# A nanobody against archaeal A-type ATP synthase subunit F

The target was subunit F of an archaeal A-type ATP synthase, and the binder was a nanobody (VHH).

Target sequence: MAKEQVGNIAVVGERALVLGFRLIGVENSFMAEGKKGVEKLLELYKSKKYSLIMASENIKSDMDRKMLDTIETSTNPLVVFIPLPGGKEEESVSELAKRILGVDISG

Starting design: EVQLVESGGGVVQPGGSLRLSCAASGFSVGFAIVYWYRQAAGIERELIARIVLYDSTFYVDSVKGRFTISRDNSENTMYLQMNSLRAEDTGLYYCAKLDFSNILFLGQIWGQGTLVTVSS

Folding the sequences together gives this model.
């Protein structure tokens, strides 16, 4: 088994996503939706400050196909689109974020 | 401890199929962000597939339509079904998970790899 350290995490998306991740300590979480969400995602991607960018799946529908293909195949930064069922409260998203990040895993 | 163990590699003819397994321990595969990578001799590891929550998947163009990533939460195992294999699919196949044990520093945890050889 091998472990590699890769860097910082950013989140971009709707209010519930951003506040959910902020509640558990991900401070580089940026509220932006629609075309503004695409702009923020590209800004973060090009900045080279982050090793992982977690973006709302809703931003995906506003992205140019060629740019989406580039971002989804990137390995530095890794970009992951997080599907959230509609109507989720930030508290439910914070519990999901804990599971994704492994904060609640007892060991 | 967190571990990933790949298995299922082997020698197969072009056009054949193979199913790789990635058995996980120390975490639940159901919420993990998990990747399959492959590495041919003399080439950097390349991403081939990703699975995230709610079984949302991504495949690079070179494997799309031929490979399927999936997971079985009851066995805590992730799979890569590989169909219509080609010589260029030969390489070491790794599963990897994103590791968030330090929320400020993303890591990846890798298995040891399983060798796939496609040759006649």
């Amino acid at each position: 088994m091998a472990k590699e350290q890769v860097g910082n995490i950013a989140v971009v998306g709707e209010r519930a996503l951003v506040l959910g991740f902020r509640l558990i300590g991900v401070e580089n979480s940026f509220m932006a939706e629609g075309k503004k969400g695409v702009e923020k995602l590209l800004e973060l991607y090009k900045s080279k400050k982050y090793s992982l960018i977690m973006a709302s799946e809703n931003i995906k529908s506003d992205m140019d196909r060629k740019m989406l293909d580039t971002i989804e195949t990137s390995t530095n930064p890794l970009v992951v689109f997080i599907p959230l069922p509609g109507g989720k409260e930030e508290e439910s998203v914070s519990e999901l974020a804990k599971r994704i990040l492994g904060v609640d895993i007892s060991g | 401890e967190v571990q990933l163990v790949e298995s299922g590699g082997g020698v197969v003819q072009p056009g054949g199929s193979l199913r790789l397994s990635c058995a996980a321990s120390g975490f639940s595969v159901g919420f993990a962000i998990v990747y399959w990578y492959r590495q041919a001799a003399g080439i950097e590891r390349e991403l081939i597939a990703r699975i995230v929550l709610y079984d949302s998947t991504f495949y690079v163009d070179s494997v799309k339509g031929r490979f399927t990533i999936s997971r079985d939460n009851s066995e805590n195992t992730m799979y890569l079904q590989m169909n219509s294999l080609r010589a260029e699919d030969t390489g070491l196949y790794y599963c990897a998970k994103l590791d968030f044990s330090n929320i400020l520093f993303l890591g990846q945890i890798w298995g040891q790899g399983t060798l796939v050889t496609v040759s006649s």

Every structure and binding outcome described here was computationally predicted, not measured. Residues are numbered sequentially along each chain, without an antibody numbering scheme.

The starting design met the target with all three binding loops, or CDRs. In CDR1, Phe31 lay against the target's helical Leu96 and Arg99, while Ile33 and Tyr35 covered target strand residues Val80 and Leu78. In CDR2, Arg50 and Phe58 met target Glu72, and Leu53 touched target Leu96 and Ile100. CDR3 placed Phe100 among aliphatic side chains and made backbone hydrogen bonds near the target's amino terminus.

Each mutant was built on and compared with the baseline, the best design up to that point.

## Phe100Asp

Phe100Asp, in CDR3, amounted to a predicted downgrade in binding. The phenyl ring had nestled among target Ile9, Leu52, Ile100 and Leu101, whereas the mutant could not be placed reliably. A short, charged carboxylate was probably costly to bury among these hydrocarbons. Phe100 was retained.

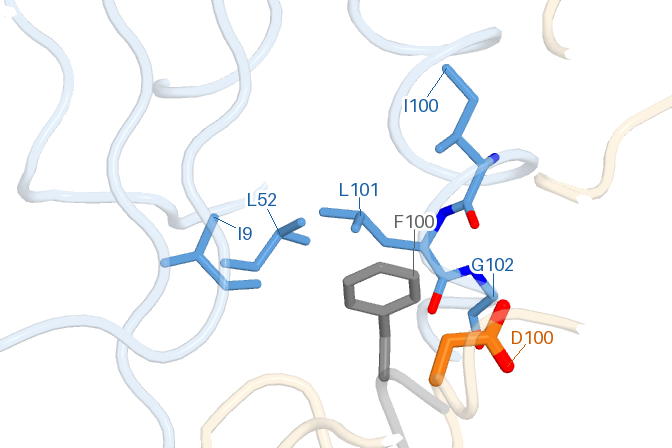
Phe100Asp is shown with the old side chain in gray, the new one in orange, and target residues, including Ile9, Leu52, Ile100 and Leu101, in blue. Dashes in these pictures mark polar contacts in a single prediction; the description keeps to bonds found in a majority of the models.

## Gly26Lys and Phe105Pro

The edits were Gly26Lys in CDR1 and Phe105Pro in CDR3, and the modelled hold was neither appreciably tighter nor looser. Binder position 26 made no persistent contact in either form. Proline gave up the phenyl ring's contacts with target Gln5 and Gly7, and backbone hydrogen bonds to target Ala2 and Glu4 also disappeared. This amino-terminal edge seemed to contribute little. Neither edit was kept.

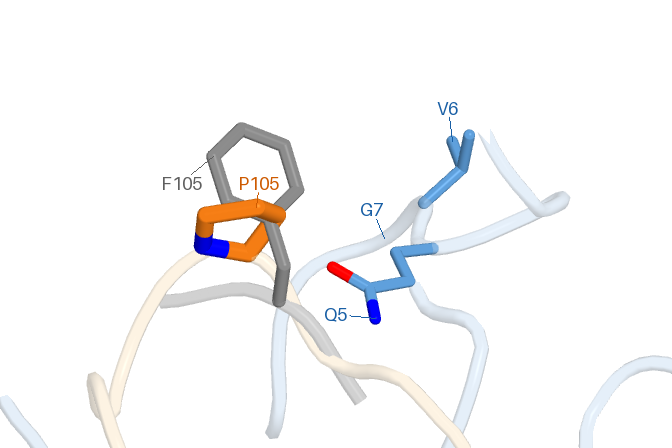
Phe105Pro is shown beside target Gln5, Val6 and Gly7.

## Phe31Tyr and Leu104Arg

In the model, binding moved upward after Phe31Tyr in CDR1 and Leu104Arg in CDR3. Tyr31 preserved the packing against target Leu96 and Arg99 and added a hydrogen bond to Arg99, plausibly through its hydroxyl. Arg104, like the leucine before it, only grazed target Gly7 and Asn8. The new bond offered one explanation, but the two contributions could not be separated. Both edits entered the baseline.

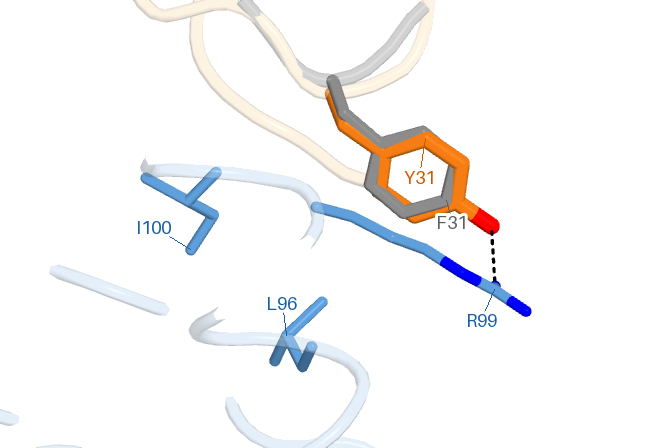
Phe31Tyr is shown with target Leu96, Arg99 and Ile100.

## Tyr35Arg

With Tyr35Arg in CDR1, the nanobody was expected to bind less well. Arginine still reached target Leu78, as tyrosine had, but binder Tyr31 lost contact with target Leu96. A flexible, charged side chain may have been a poorer cover for leucine than an aromatic ring. Tyr35 stayed.

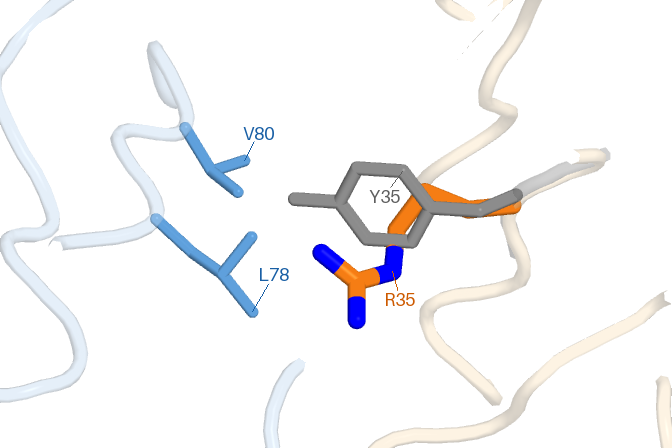
Tyr35Arg is shown with target Leu78 and Val80.

## Arg50Tyr and Val52Ile

For the CDR2 mutant carrying Arg50Tyr and Val52Ile, predicted affinity fell sharply. In the baseline, Arg50 formed a salt bridge with target Glu72 and a hydrogen bond to the backbone of target Val79, while Val52 rested on target Val80. The mutant gave no dependable binding geometry. A rigid ring or an extra methyl group might have crowded the target strand, but neither could be singled out. Both edits were dropped.

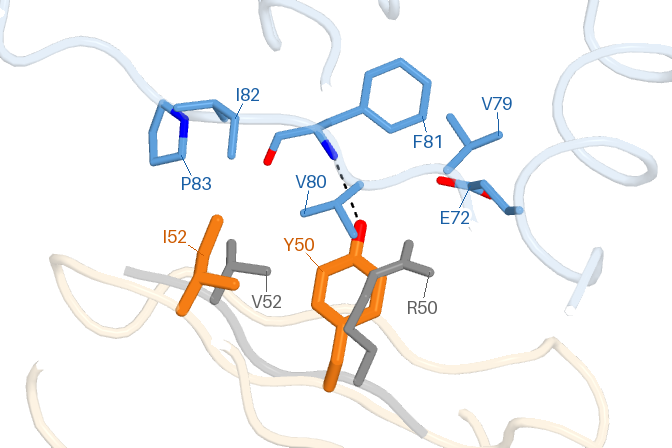
Arg50Tyr and Val52Ile are shown with target Glu72 and Val79 through Pro83.

## Phe58Asp

The Phe58Asp edit in CDR2 greatly reduced computed affinity. Phe58 had lain against the target's helical Glu72 and Thr73, and the mutant's position was uncertain. Aspartate removed a broad packing surface and would have brought a negative charge near that glutamate, both likely penalties. The baseline was unchanged.

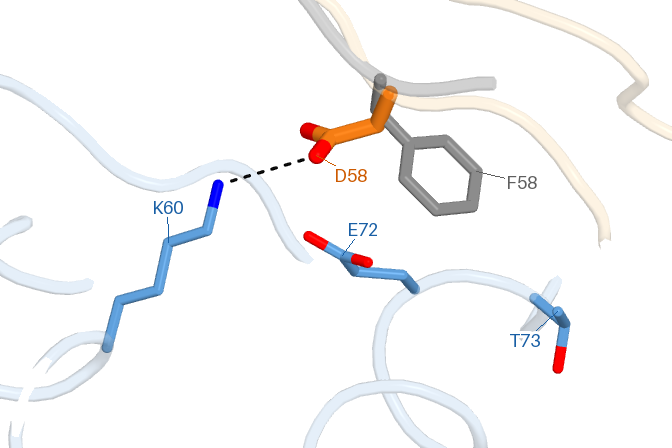
Phe58Asp is shown with target Lys60, Glu72 and Thr73.

## Leu98Ile

Leu98Ile, in CDR3, could be regarded as roughly neutral for predicted binding. Isoleucine kept leucine's contact with target Leu52 and also reached target Leu78. Among other shifts, binder Ser56 gained a hydrogen bond to target Glu57, while binder Phe105 left target Gln5. Either hydrophobic isomer apparently suited the site, and the added contacts brought no clear benefit. Leu98 was retained.

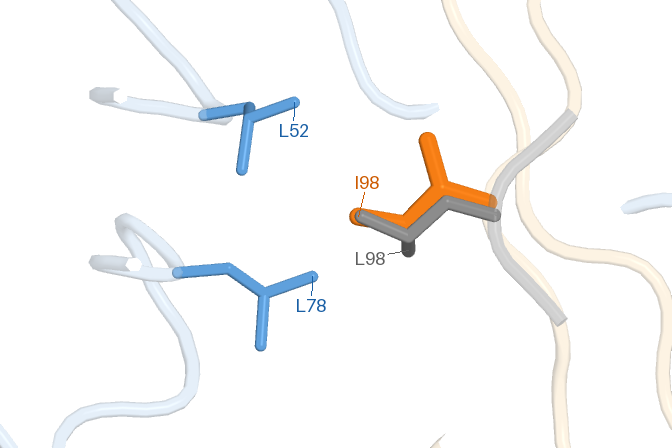
Leu98Ile is shown with target Leu52 and Leu78.

## Arg50Lys

The edit was Arg50Lys in CDR2, and the modelled hold became looser. Lysine kept the hydrogen bond to the backbone of target Val79 and reached that of Glu72, but lacked arginine's salt bridge to the glutamate. Binder Leu47 also parted from target Thr75. Positive charge alone evidently did not reproduce arginine's fit, although this did not establish that the bridge was necessary. Arg50 stayed.

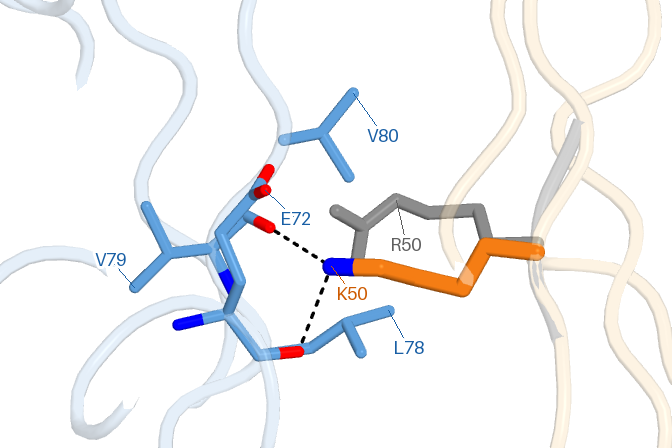
Arg50Lys is shown with target Glu72, Leu78, Val79 and Val80.

## Phe100Asn

According to the model, binding moved steeply downward after Phe100Asn in CDR3. No trustworthy arrangement replaced the ring's packing with target Ile9, Leu52, Ile100 and Leu101. Since asparagine is uncharged, the problem it shared with aspartate was probably a small, polar side chain in a site suited to hydrophobic bulk. The edit was discarded.

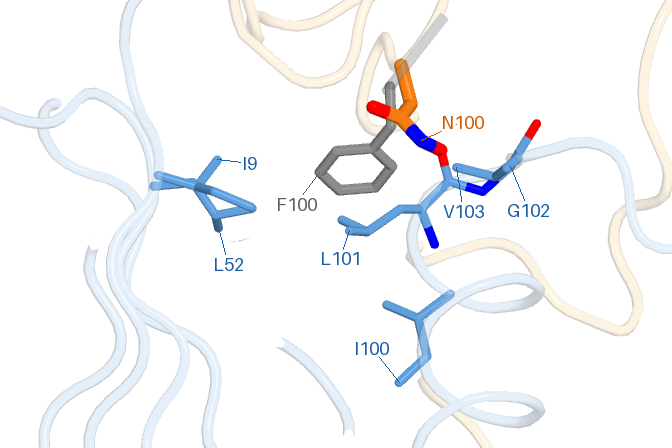
Phe100Asn is shown with target Ile9, Leu52 and Ile100 through Val103.

## Ile103Leu

With Ile103Leu in CDR3, the nanobody was predicted to bind far better. Isoleucine had touched target Gly25 in the baseline, and leucine extended this contact to target Ile24. Elsewhere, binder Val52 and Ser56 met target Pro83, and Ser56 hydrogen-bonded to target Glu57, although binder Leu106 lost its backbone bonds to target Val6 and Gly7. Moving the side-chain branch outward may have allowed the whole interface to settle more favorably. This mutant became the baseline.

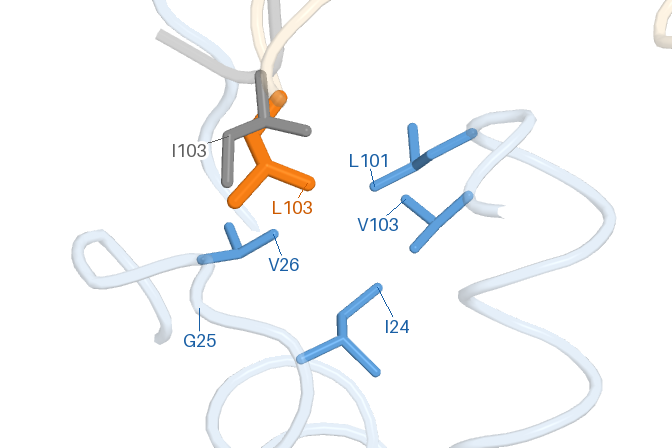
Ile103Leu is shown with target Ile24, Gly25, Val26, Leu101 and Val103.

## Tyr31Arg and Val52Tyr

For the mutant combining Tyr31Arg in CDR1 with Val52Tyr in CDR2, computed affinity fell greatly. Tyr31 had covered target Leu96 and Arg99, and Val52 had abutted target Pro83, but the new complex could not be modelled with confidence. Crowding by the larger residue at binder position 52 was plausible, as was lost aromatic packing at 31, and this pairing could not distinguish them. Neither edit was kept.

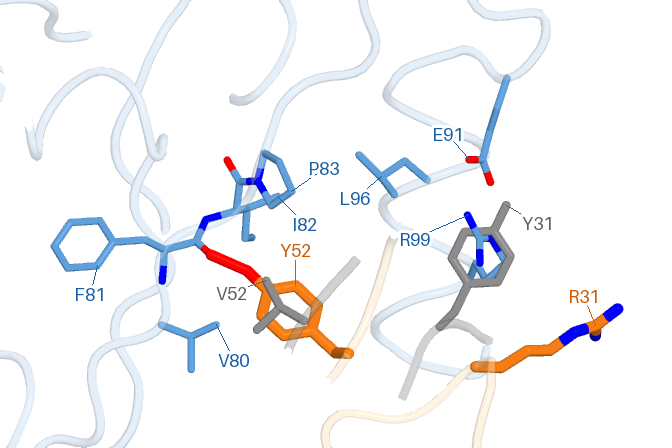
Val52Tyr and Tyr31Arg are shown with target Val80 through Pro83, Glu91, Leu96 and Arg99.

## Arg104Ala

The Arg104Ala edit in CDR3 strongly reduced predicted affinity. In this baseline, Arg104 lay against target Gly7 and hydrogen-bonded to target Asn8, whereas alanine scarcely reached either. Its neighbors also shifted: Leu103 left target Ile24, and Phe105 lost a backbone bond to target Gly7. Contacts gained by binder Ile33 and Leu106 did not compensate. Arginine, which was retained, may have helped to position this stretch of the loop.

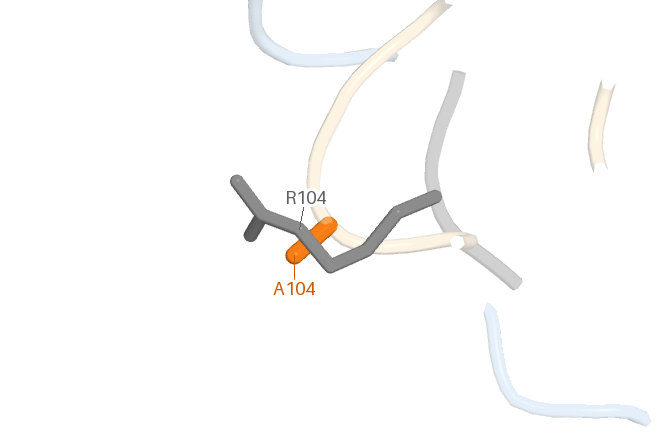
Arg104Ala is shown with the old binder superimposed on the new pose and no target residue near enough to be drawn.

## Arg50Asn and Tyr54Met

Arg50Asn and Tyr54Met, both in CDR2, made an approximately neutral pair for modelled binding. Arg50 had engaged target Glu72 and Val80, and Tyr54 had rested on target Pro83 and Pro85. Neither replacement maintained a contact, although binder Val52 gained one with target Val80. The contacts did not explain this tolerance, which suggested that the salt bridge was dispensable in this combination. The baseline stood.

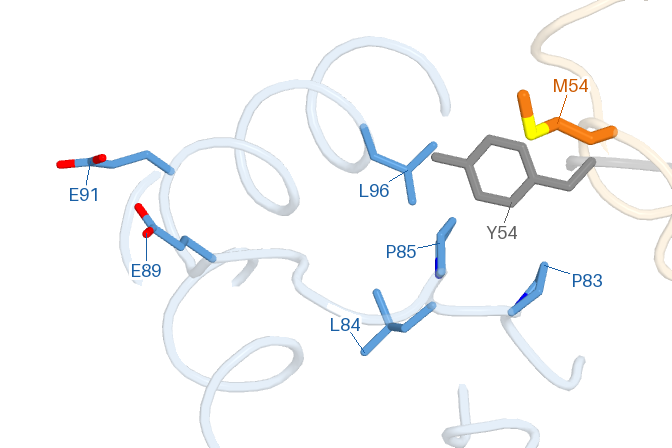
Tyr54Met is shown with target Pro83 through Pro85, Glu89, Glu91 and Leu96.

## Leu98Thr

The edit was Leu98Thr in CDR3, and its computed effect was a looser hold. Threonine lost leucine's packing against target Leu52 and only brushed target Leu78. A new backbone bond between binder Gly107 and target Gln5 did not make up the difference. Given that isoleucine was tolerated, the position appeared to need a sizeable nonpolar side chain. Leu98 stayed.

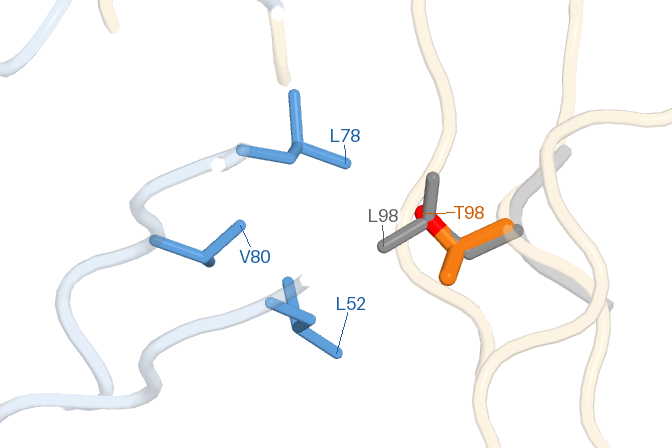
Leu98Thr is shown with target Leu52, Leu78 and Val80.

## Tyr31Arg and Leu103Lys

In the model, binding moved neither clearly up nor down after Tyr31Arg in CDR1 and Leu103Lys in CDR3. Arg31 kept contact with target Arg99 but not Leu96. Lys103 exchanged packing with target Gly25 for Leu101, stayed against target Ile24 and hydrogen-bonded to its backbone. Lysine's methylene groups may have stood in for leucine, though the edits could have offset each other. The result also made Val52Tyr the likelier cause of the earlier loss involving Tyr31Arg. Neither edit was carried forward.

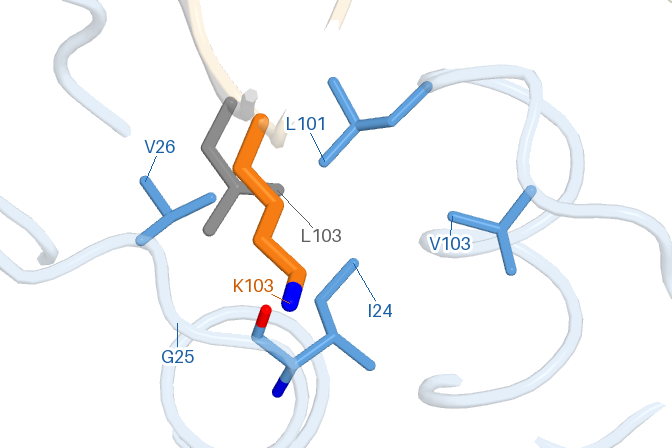
Leu103Lys is shown with target Ile24, Gly25, Val26, Leu101 and Val103.

## Leu53His

With Leu53His in CDR2, the nanobody was expected to bind better. Histidine preserved leucine's contacts with target Leu96 and Ile100, added packing against target Ile82 and Pro83, and hydrogen-bonded to the Pro83 backbone. The imidazole ring seemed well suited to a site where hydrophobic side chains bordered an available carbonyl, offering both a flat face and a polar edge. His53 joined the baseline.

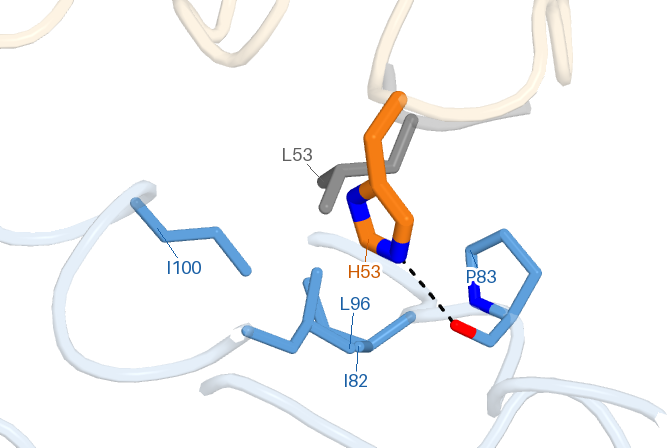
Leu53His is shown with target Ile82, Pro83, Leu96 and Ile100.

## Tyr54Leu and Phe100Met

For the mutant with Tyr54Leu in CDR2 and Phe100Met in CDR3, predicted affinity fell far below the baseline. Leu54 still touched target Pro83 and Pro85 but lost tyrosine's contact with target Glu89 and its hydrogen bond to Glu91. Binder Tyr31 also disengaged from that glutamate. Met100 kept the ring's partners, target Ile9, Leu52 and Leu101, though perhaps with a poorer fit. Either edit could have been responsible, and neither was kept.

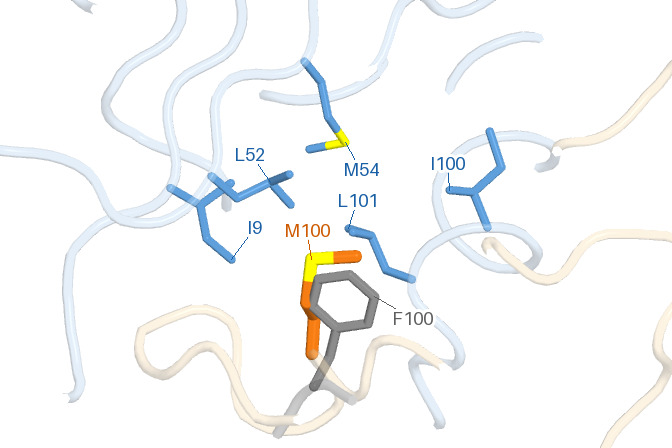
Phe100Met is shown with target Ile9, Leu52, Met54, Ile100 and Leu101.

## The final design

The best design carried Phe31Tyr, Leu53His, Ile103Leu and Leu104Arg. It was predicted to bind far better than the start, with a confidently modelled interface.

Final sequence: EVQLVESGGGVVQPGGSLRLSCAASGFSVGYAIVYWYRQAAGIERELIARIVHYDSTFYVDSVKGRFTISRDNSENTMYLQMNSLRAEDTGLYYCAKLDFSNLRFLGQIWGQGTLVTVSS

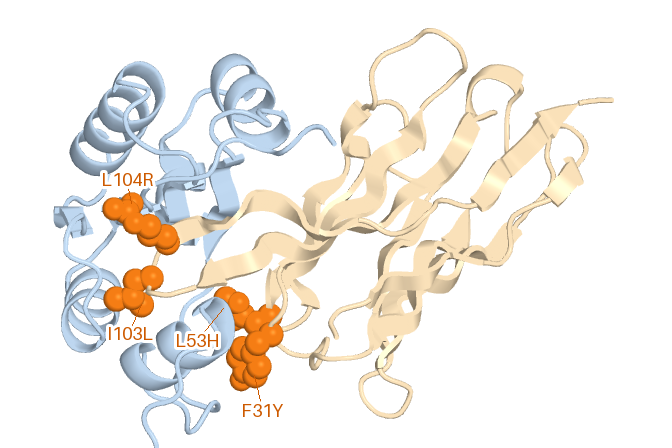
The whole final complex is shown with the target in pale blue, the binder in pale orange, and side chains that differ from the start as orange spheres.

## What this target wants from a binder

The predictions favored hydrophobic coverage of the target surface around Ile9, Leu52, Leu78 and Leu101. On the binder, this meant phenylalanine at 100, leucine or isoleucine at 98, and tyrosine over arginine at 35. Further along CDR3, they preferred leucine to isoleucine at 103, beside target Ile24, and arginine to alanine at 104, beside target Asn8.

Around target Pro83, Glu91 and Leu96, the favored design used rings able both to pack and to hydrogen-bond. The evidence was clearest for binder His53, since Tyr31 and Tyr54 were varied only alongside other edits. Near target Glu72, binder Phe58 and Arg50 served well, although the salt bridge was not always required.

The predictions argued against small polar residues at binder positions 98 and 100, aspartate at 58, lysine at 50 and, less certainly, added bulk at 52. Overall, they favored well-fitted nonpolar surfaces, with hydrogen bonds added where that packing was preserved.